# Edits to a helical minibinder against NusG

The starting design is a 72-residue minibinder with two helices, both lying against the transcription termination/antitermination protein NusG.

Target sequence: MSKAQWYVAHTYSGYENKVKLNIEKNIENRGLQDQILEVRVPMQSVIELKNGVEKLADKKLFPGYVLVHMVMNDETWYVVRNTRGVTGFVGPGSKAVPLTPGEIENLGFGSVSSDSKQERLLIDFSPGDSVTVIGGAWKGTAGIITEINDAKKTVAINVDMFGRSTKVELGFSEIRRI

Starting binder sequence: QSLAMLFARFLDLIDQNEEVEEEFLEEIEEAEDDDDEEEEDRIFEAFREVNEEYYEETDEIFREMLEEMRRR

Predicted complex (target, then binder):
């Protein structure tokens, strides 16, 4: 019997939690609990600075995607693929490609990574981290952290926009770690 | 391409399709609130057809991001 692996299902951005519930309902209705083991929406717990107050928030790491821990076969594939809100599996020619253990760790879930999901009092950014700007004039831009100012709660990132590198200073609440 | 650039392209595509995704969420939530399964089915089919090319692009970039992560 094939071992369960992690696969990626695509959904509509904003519908991820509903897809998770819909898959879980289908697992129960079809009695597939020993083959489709877990559905997760990739999240990163961060501490945001909101009006000068630190606030814990969970942020979706990849809008529009959910992860499924499952044994891949025709029945499990069909159930997940045809769940309401699922638009397909991620993979060449719509063939699902399982995640490697390293990719699972980088996405911040799994048994070894469960401690990395614990609440933190401080933002866990490091120089060299890849980030995306989620607020302000640079929204939608990606960059790499070059400096961190814990006292000001800001980071300096280099934004590379088609061959032009610009260094910008953003608040921790204006970026999302990849 | 670097992971940061791939992620920027990914989020840029999501932003470009934001109005369509917001319309989907509004319509599907209303149909779900009314328990109108026939309307839900029509909404899912309509938006699947509208978004086919967009999903192909986002899936491609997502796969490229996974490949870049494997190199680490």
């Amino acid at each position: 019997m094939s071992k369960a692996q992690w696969y990626v299902a695509h959904t509509y951005s904003g519908y991820e939690n509903k897809v998770k519930l819909n898959i879980e309902k289908n697992i129960e209705n079809r009695g597939l609990q020993d083959q489709i083991l877990e559905v997760r929406v990739p999240m990163q717990s961060v501490i945001e600075l909101k009006n000068g107050v630190e606030k814990l928030a969970d942020k979706k790491l990849f809008p529009g995607y959910v992860l499924v821990h499952m044994v891949m076969n025709d029945e499990t594939w069909y159930v997940v693929r045809n769940t309401r809100g699922v638009t397909g599996f991620v993979g060449p020619g719509s063939k699902a490609v399982p995640l490697t253990p390293g990719e699972i760790e980088n996405l911040g879930f799994g048994s070894v990574s469960s401690d990395s999901k614990q609440e933190r009092l401080l933002i866990d950014f490091s120089p060299g981290d890849s980030v995306t700007v989620i607020g302000g004039a640079w929204k939608g831009t990606a960059g790499i952290i070059t400096e961190i100012n814990d006292a000001k709660k800001t980071v300096a990132i280099n934004v590379d926009m088609f061959g032009r590198s610009t260094k910008v200073e953003l608040g921790f609440s204006e970026i999302r770690r990849i | 391409q670097s992971l940061a650039m791939l992620f920027a392209r990914f989020l840029d595509l999501i932003d470009q399709n934001e109005e369509v995704e917001e319309e989907f969420l509004e319509e599907i939530e209303e149909a779900e609130d009314d328990d109108d399964e026939e309307e839900e089915d029509r909404i899912f089919e309509a938006f699947r057809e509208v978004n086919e090319e967009y999903y192909e692009e986002t899936d491609e970039i997502f796969r490229e991001m996974l490949e870049e992560m494997r190199r680490r």

The binder covers the target's Phe62, Pro63 and Tyr65, reaches across Tyr12 and Tyr15, and forms salt bridges with Lys18, Arg84 and Glu103. All structures and binding outcomes described here are computed predictions, not measurements.

Each candidate carries one edit to the binder and is compared with the reference, the best design up to that point.

## Phe24Tyr

Binder Phe24, in the first helix, rests against the target's Tyr12 and Tyr15. With tyrosine here, the candidate comes out behind in the prediction and is set aside. It cannot be placed reliably on the target, so there are no contacts to explain the loss, although an added hydroxyl may be hard to accommodate between the target's rings.

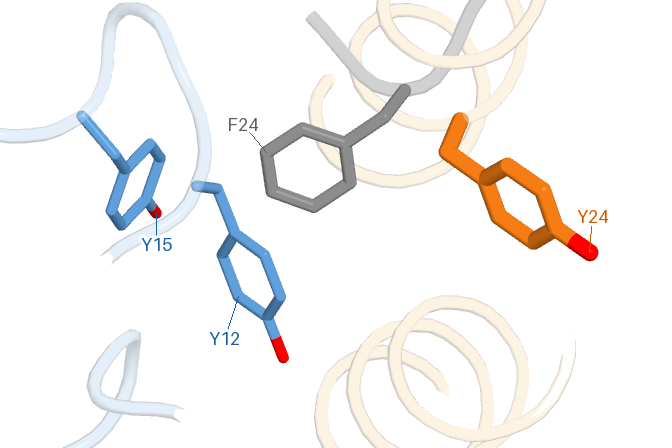
Phe24Tyr with target Tyr12 and Tyr15, showing the old side chain in gray, the new one in orange and target residues in blue. The close-ups each come from a single predicted structure, whose polar contacts are dashed; only those that persist from model to model count as bonds in the text.

## Phe24Gly

Glycine removes the same ring that lies against target Tyr12 and Tyr15. Predicted affinity is lower, and Phe24 stays. Again the binding arrangement is uncertain. Glycine offers no side chain and tends to destabilize helices, either of which could contribute.

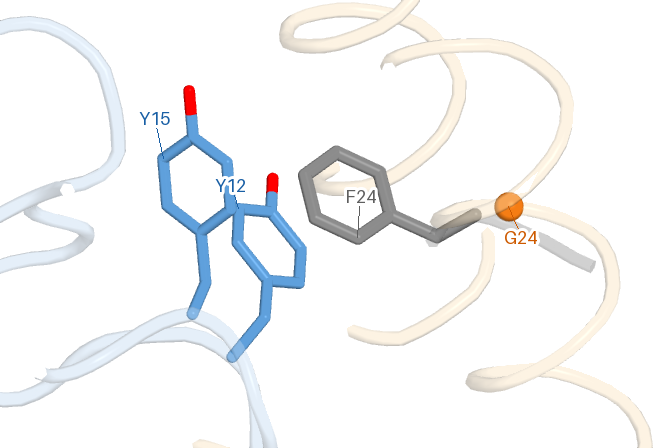
Phe24Gly laid onto the earlier design's pose, with target Tyr12 and Tyr15.

## Leu11Phe

Binder Leu11, in the first helix, has no consistent contact with the target. The phenylalanine candidate is predicted to bind more tightly and becomes the reference. Its ring meets target Pro63, suggesting that the larger side chain reaches nonpolar surface that leucine leaves uncovered.

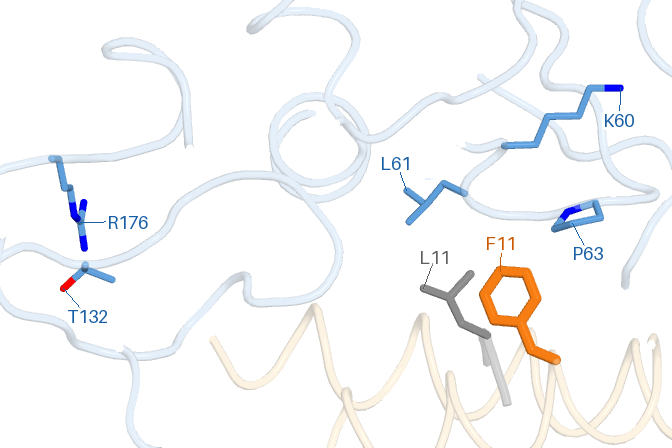
Leu11Phe with target Lys60, Leu61, Pro63, Thr132 and Arg176.

## Thr58Arg

In the second helix, binder Thr58 hydrogen-bonds to target Tyr65 through both backbone and side chain. Arginine leaves predicted affinity essentially unchanged, so the reference keeps threonine. Arg58 retains those bonds, lies along target Gly64 and Tyr65, and bonds to the backbone of Thr11 and Gly64. Binder Asp59 also gains a bond to target His10. These additions bring no clear benefit, perhaps because immobilizing a long, charged side chain has its own cost.

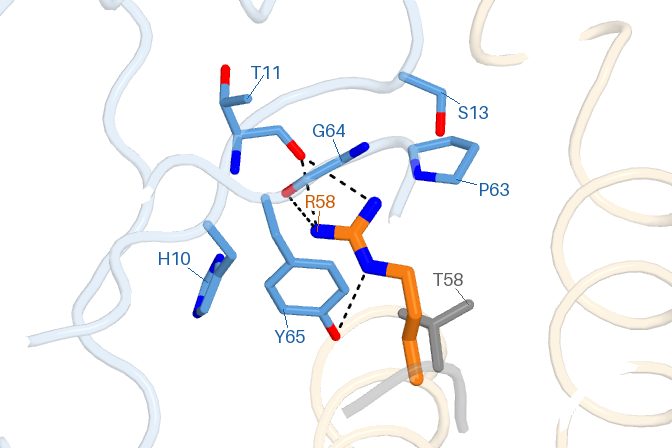
Thr58Arg with target His10, Thr11, Ser13, Pro63, Gly64 and Tyr65.

## Met69Ala

Near the end of the second helix, binder Met69 touches the target's Phe62 and Leu107. Shortened to alanine, it yields a candidate that is predicted to bind more weakly and is dropped. Ala69 still touches Leu107 and makes a backbone hydrogen bond to target Asn106, but it no longer reaches Phe62. Lost hydrophobic coverage is the likely cause, and binder Arg72 also now sits near the like-charged target Lys139.

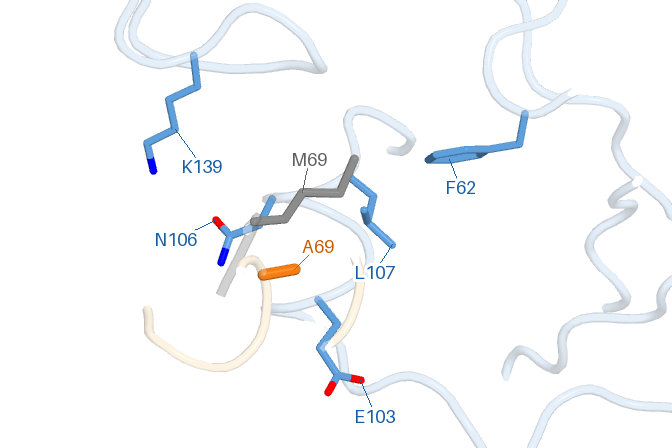
Met69Ala with target Phe62, Glu103, Asn106, Leu107 and Lys139.

## Phe10Tyr

Binder Phe10, in the first helix, nestles among the target's Phe62, Pro63 and Tyr65. Adding a hydroxyl puts the candidate behind in the prediction, and the reference stands. Tyr10 keeps all three neighbors and gains a hydrogen bond to the Pro63 backbone, while binder Asp15 pairs with target Arg164. However, binder Thr58 loses a hydrogen bond to Tyr65 and Asp59 loses its packing there. The polar group may disturb a site better suited to a nonpolar ring.

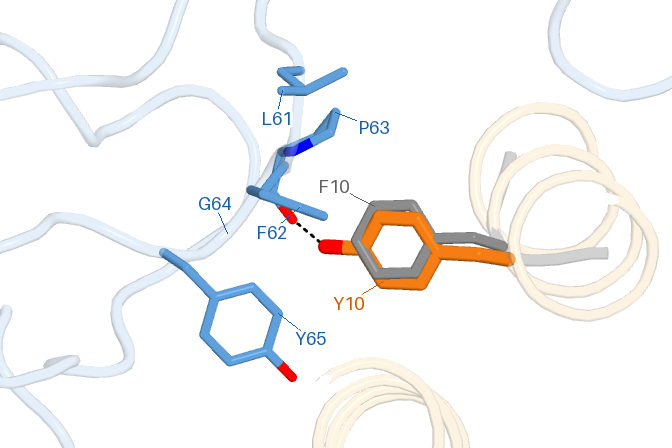
Phe10Tyr with target Leu61, Phe62, Pro63, Gly64 and Tyr65.

## Asp59Ile

Binder Asp59, in the second helix, sits against target Tyr65 and forms backbone and side-chain hydrogen bonds to it. Predicted affinity is lower with isoleucine, which is not kept. Ile59 touches target His10 and preserves the backbone bond, but the side-chain bond disappears, as does one from neighboring Thr58. The new nonpolar contact apparently cannot replace this polar network.

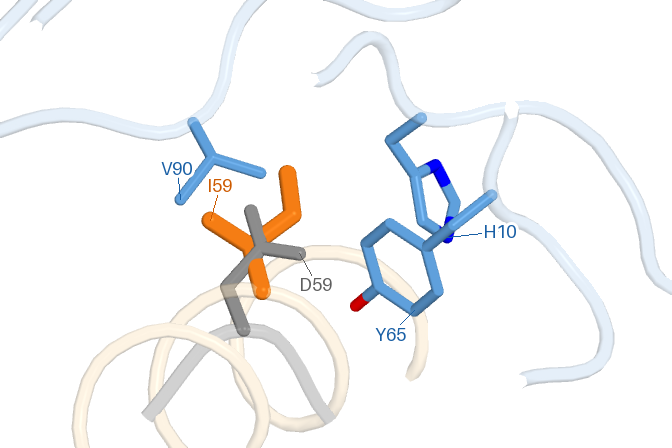
Asp59Ile with target His10, Tyr65 and Val90.

## Phe10His

Histidine replaces the binder ring that contacts target Phe62, Pro63 and Tyr65. The candidate comes out far behind in the prediction and is discarded. His10 retains Phe62 and Pro63 but loses Tyr65. Binder Phe11 also leaves Pro63, and binder Glu21 lies near the like-charged target Glu16. A smaller, more polar ring probably fills this hydrophobic site poorly.

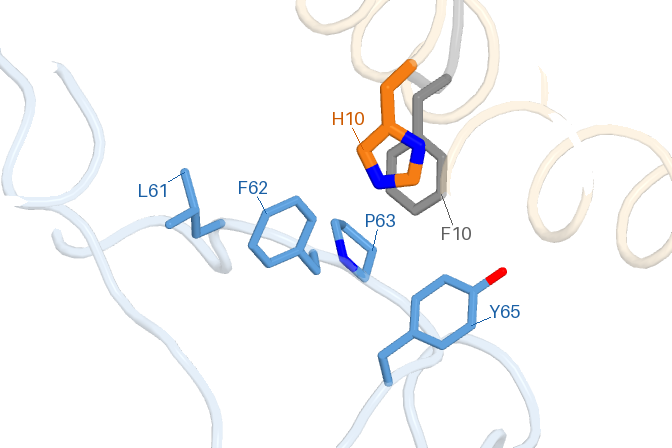
Phe10His with target Leu61, Phe62, Pro63 and Tyr65.

## Tyr55Phe

Binder Tyr55, in the second helix, lies against the target's His10 and Tyr12. Without its hydroxyl, the candidate comes out ahead in the prediction and takes over as the reference, carrying Phe11 with it. Phe55 keeps both contacts and adds target Thr87. Nearby, binder Phe47 meets Tyr12, and Asp59 shifts its packing from Tyr65 to His10, to which it also bonds. The hydroxyl had no hydrogen bond to the target, so removing it may let the ring settle closer without burying an unpaired polar group.

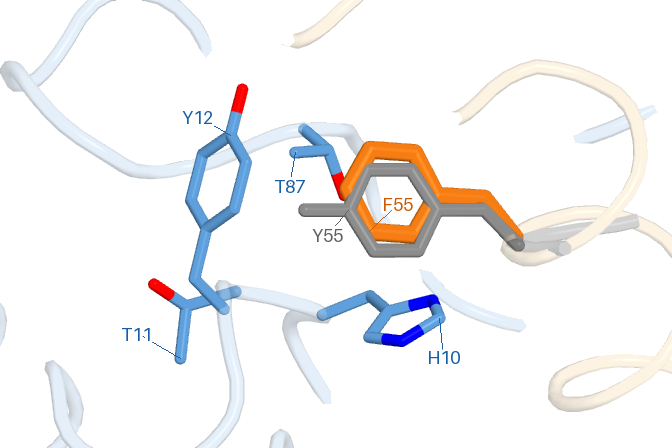
Tyr55Phe with target His10, Thr11, Tyr12 and Thr87.

## Thr58Arg alongside Phe55

In the current reference, binder Thr58 makes only a backbone hydrogen bond to target Tyr65. With arginine in this setting, predicted affinity is higher, and the candidate becomes the reference. Arg58 again runs along target Gly64 and Tyr65, bonding to Tyr65 and to the backbone of Thr11 and Gly64. Elsewhere, binder Phe7 gains contact with target Trp138, while Phe55 loses His10.

Arginine's own contacts match those of the earlier attempt, so they alone do not explain the different result. It may have more to add now that threonine contributes less.

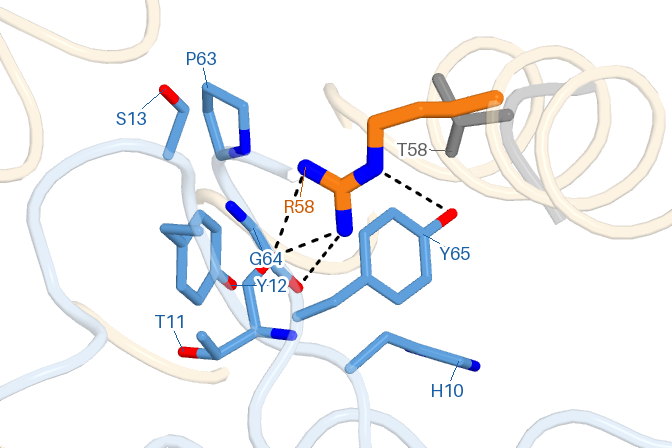
Thr58Arg with target His10, Thr11, Tyr12, Ser13, Pro63, Gly64 and Tyr65.

## Leu66Ile

Binder Leu66, in the second helix, touches target Leu99. Its isomer isoleucine gives about the same predicted affinity and is not carried forward. Ile66 contacts target Glu103 and Leu107 instead, while binder Arg72 loses a bond to the backbone of target Lys139. This looks like an even exchange between similar hydrophobic side chains.

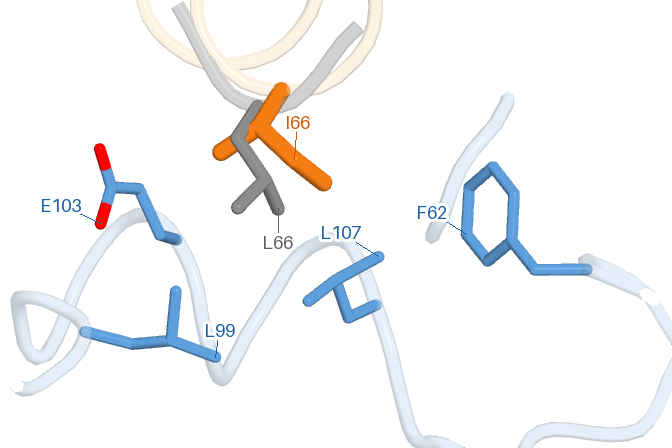
Leu66Ile with target Phe62, Leu99, Glu103 and Leu107.

## Phe62Met

The binder's own Phe62, in the second helix, contacts the target's Val8, Phe62, Tyr65 and Val90. Weaker binding is predicted for methionine, so the ring stays. Met62 reaches all of these except Val8, and new contacts elsewhere, including binder Phe7 with target Phe162, do not compensate. A slim, flexible chain probably fills this site less completely than a broad ring.

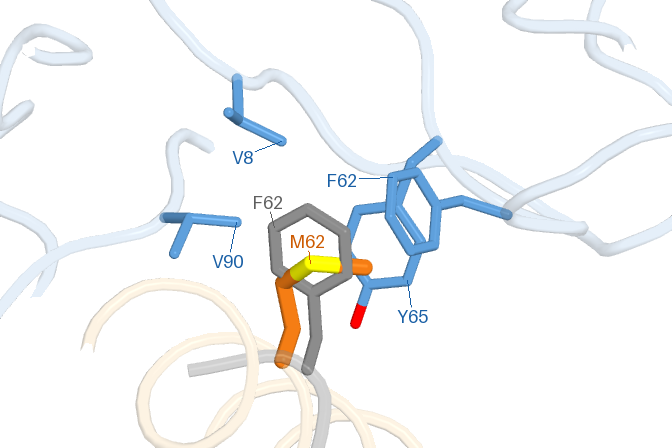
Phe62Met with target Val8, Phe62, Tyr65 and Val90.

## Phe44Pro

Binder Phe44 extends from the second helix to the target's Tyr15, Arg84 and Gly85. The proline candidate is predicted to bind much more weakly and is set aside. Pro44 only grazes target Tyr12. Binder Phe24 loses target Tyr15, Leu25 loses Gly14, and Asp41 gives up its salt bridge to Arg84, although Glu32 gains one. Proline both removes the ring and interrupts helical hydrogen bonding, and this candidate cannot separate the two likely effects.

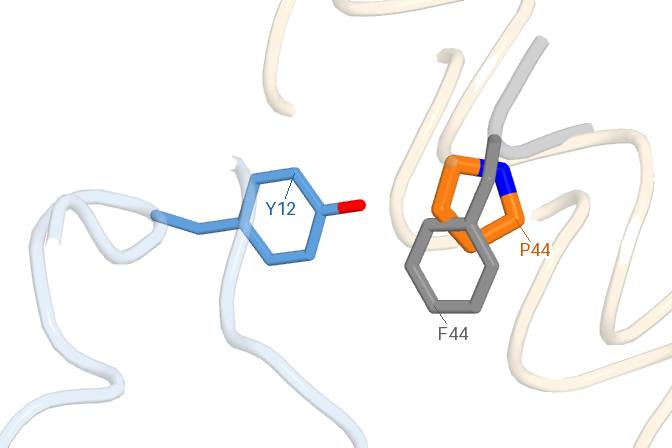
Phe44Pro with target Tyr12, the old binder laid onto the new pose.

## Glu37Asp

Binder Glu37, in the second helix, makes a backbone hydrogen bond to target Arg84. The prediction is level for the shorter aspartate, and the reference keeps glutamate. Asp37 forms a salt bridge with Arg84 in place of that bond. Binder Glu40 and Asp41 already pair with this arginine, so another acidic partner may add little.

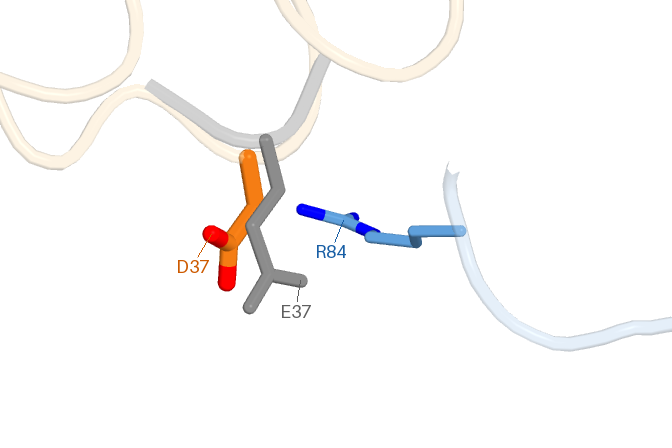
Glu37Asp with target Arg84.

## Glu21Tyr

Binder Glu21, in the first helix, lies against target Ser13 and hydrogen-bonds to its backbone. With tyrosine, predicted affinity is far lower, and the edit is dropped. Tyr21 touches target Tyr12 and Ser13 but lacks the hydrogen bond. Binder Phe24 also loses contact with target Tyr15, and Arg48 loses its backbone bond to Tyr12. The bulky ring seems to unsettle the fit around this loop.

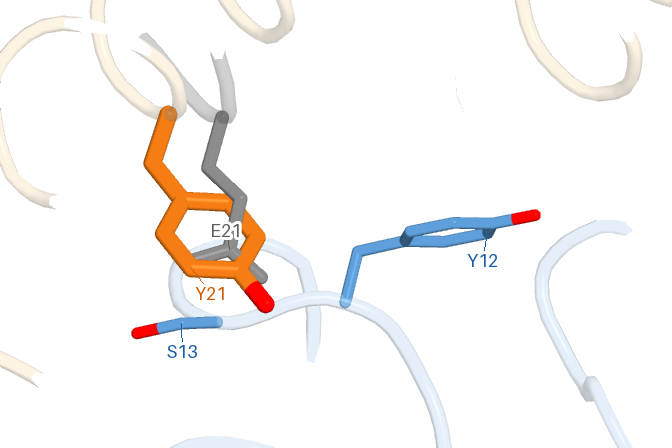
Glu21Tyr with target Tyr12 and Ser13.

## Phe11Ser

In the current reference, binder Phe11 contacts target Phe162 rather than Pro63. The serine candidate falls behind in the prediction, leaving the reference unchanged. Ser11 still touches Phe162, while binder Arg72 loses its bond to the backbone of target Lys139. A small polar residue presumably buries much less surface, consistent with phenylalanine's earlier advantage over leucine.

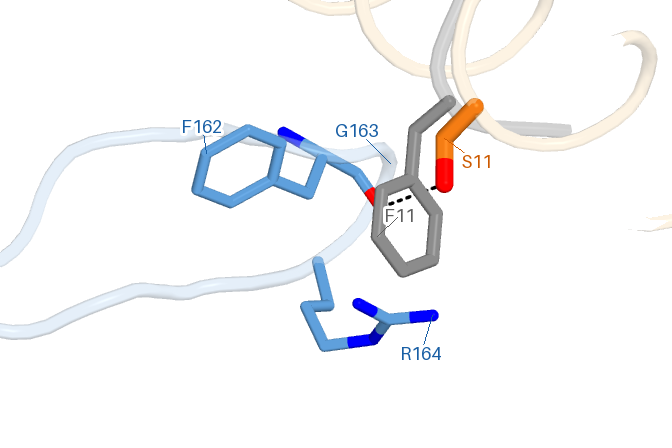
Phe11Ser with target Phe162, Gly163 and Arg164.

## Phe10Leu

Leucine puts an aliphatic side chain where binder Phe10 meets target Phe62, Pro63 and Tyr65. Much weaker binding is predicted, and Phe10 is retained. Leu10 makes only a marginal contact with Tyr65. Binder Phe11 also loses target Phe162, and Asp59 and Met69 lose backbone bonds to the target. Taken with the tyrosine and histidine results, this suggests that the site needs both the shape of a full ring and a nonpolar surface.

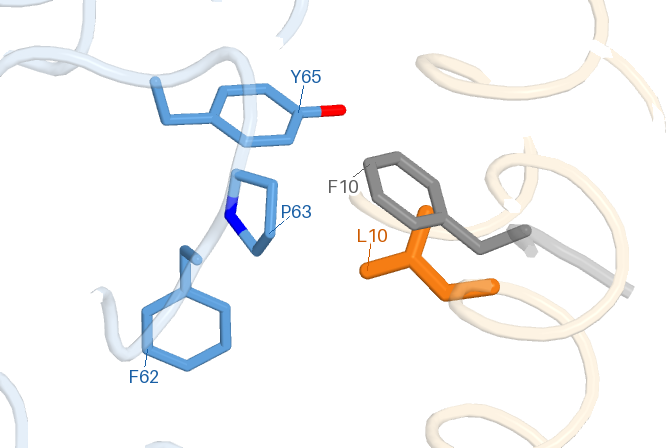
Phe10Leu with target Phe62, Pro63 and Tyr65.

## The resulting design

The best design overall combines Leu11Phe, Tyr55Phe and Thr58Arg. It comes out far ahead of the starting design in the prediction, and its interface is modelled with confidence.

Final binder sequence: QSLAMLFARFFDLIDQNEEVEEEFLEEIEEAEDDDDEEEEDRIFEAFREVNEEYFEERDEIFREMLEEMRRR

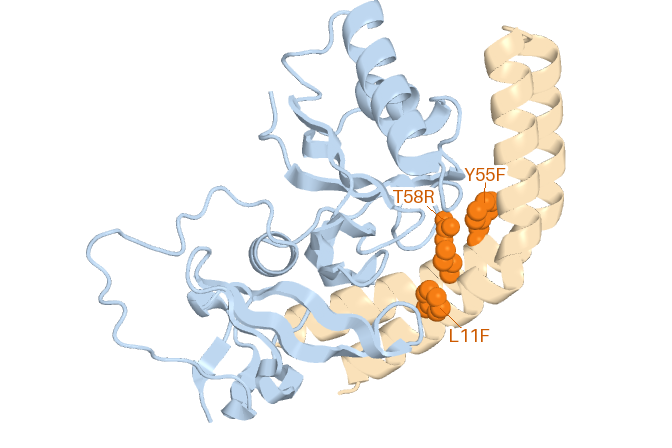
The whole final complex, with the target in pale blue, the binder in pale orange and the side chains that differ from the start as orange spheres.

## What the predictions favor against NusG

The predictions favor large nonpolar side chains over two regions of the target. Around target Phe62, Pro63 and Tyr65, binder positions 10 and 62 do best with phenylalanine, supported by Phe11 reaching target Phe162 and Met69 reaching Phe62 and Leu107. Around target Tyr12 and Tyr15, the favored binder residues are Phe24, Phe44 and Phe55.

Polar side chains are favored where they have specific partners: binder Glu21 at the backbone of target Ser13, Asp59 at His10 and Tyr65, and Arg58 at the backbone of Thr11 and Gly64. Arginine's predicted advantage appears only once Phe55 is present. Acidic binder residues surround target Arg84, although a further salt bridge brings no clear gain. Position 37 accepts either acid, and position 66 accepts leucine or isoleucine.

The predictions argue against ring hydroxyls at binder positions 10, 24 and 55, smaller or slimmer replacements for the main hydrophobic residues, and proline at position 44. They also disfavor trading the hydrogen bonds of Glu21 or Asp59 for hydrophobic bulk.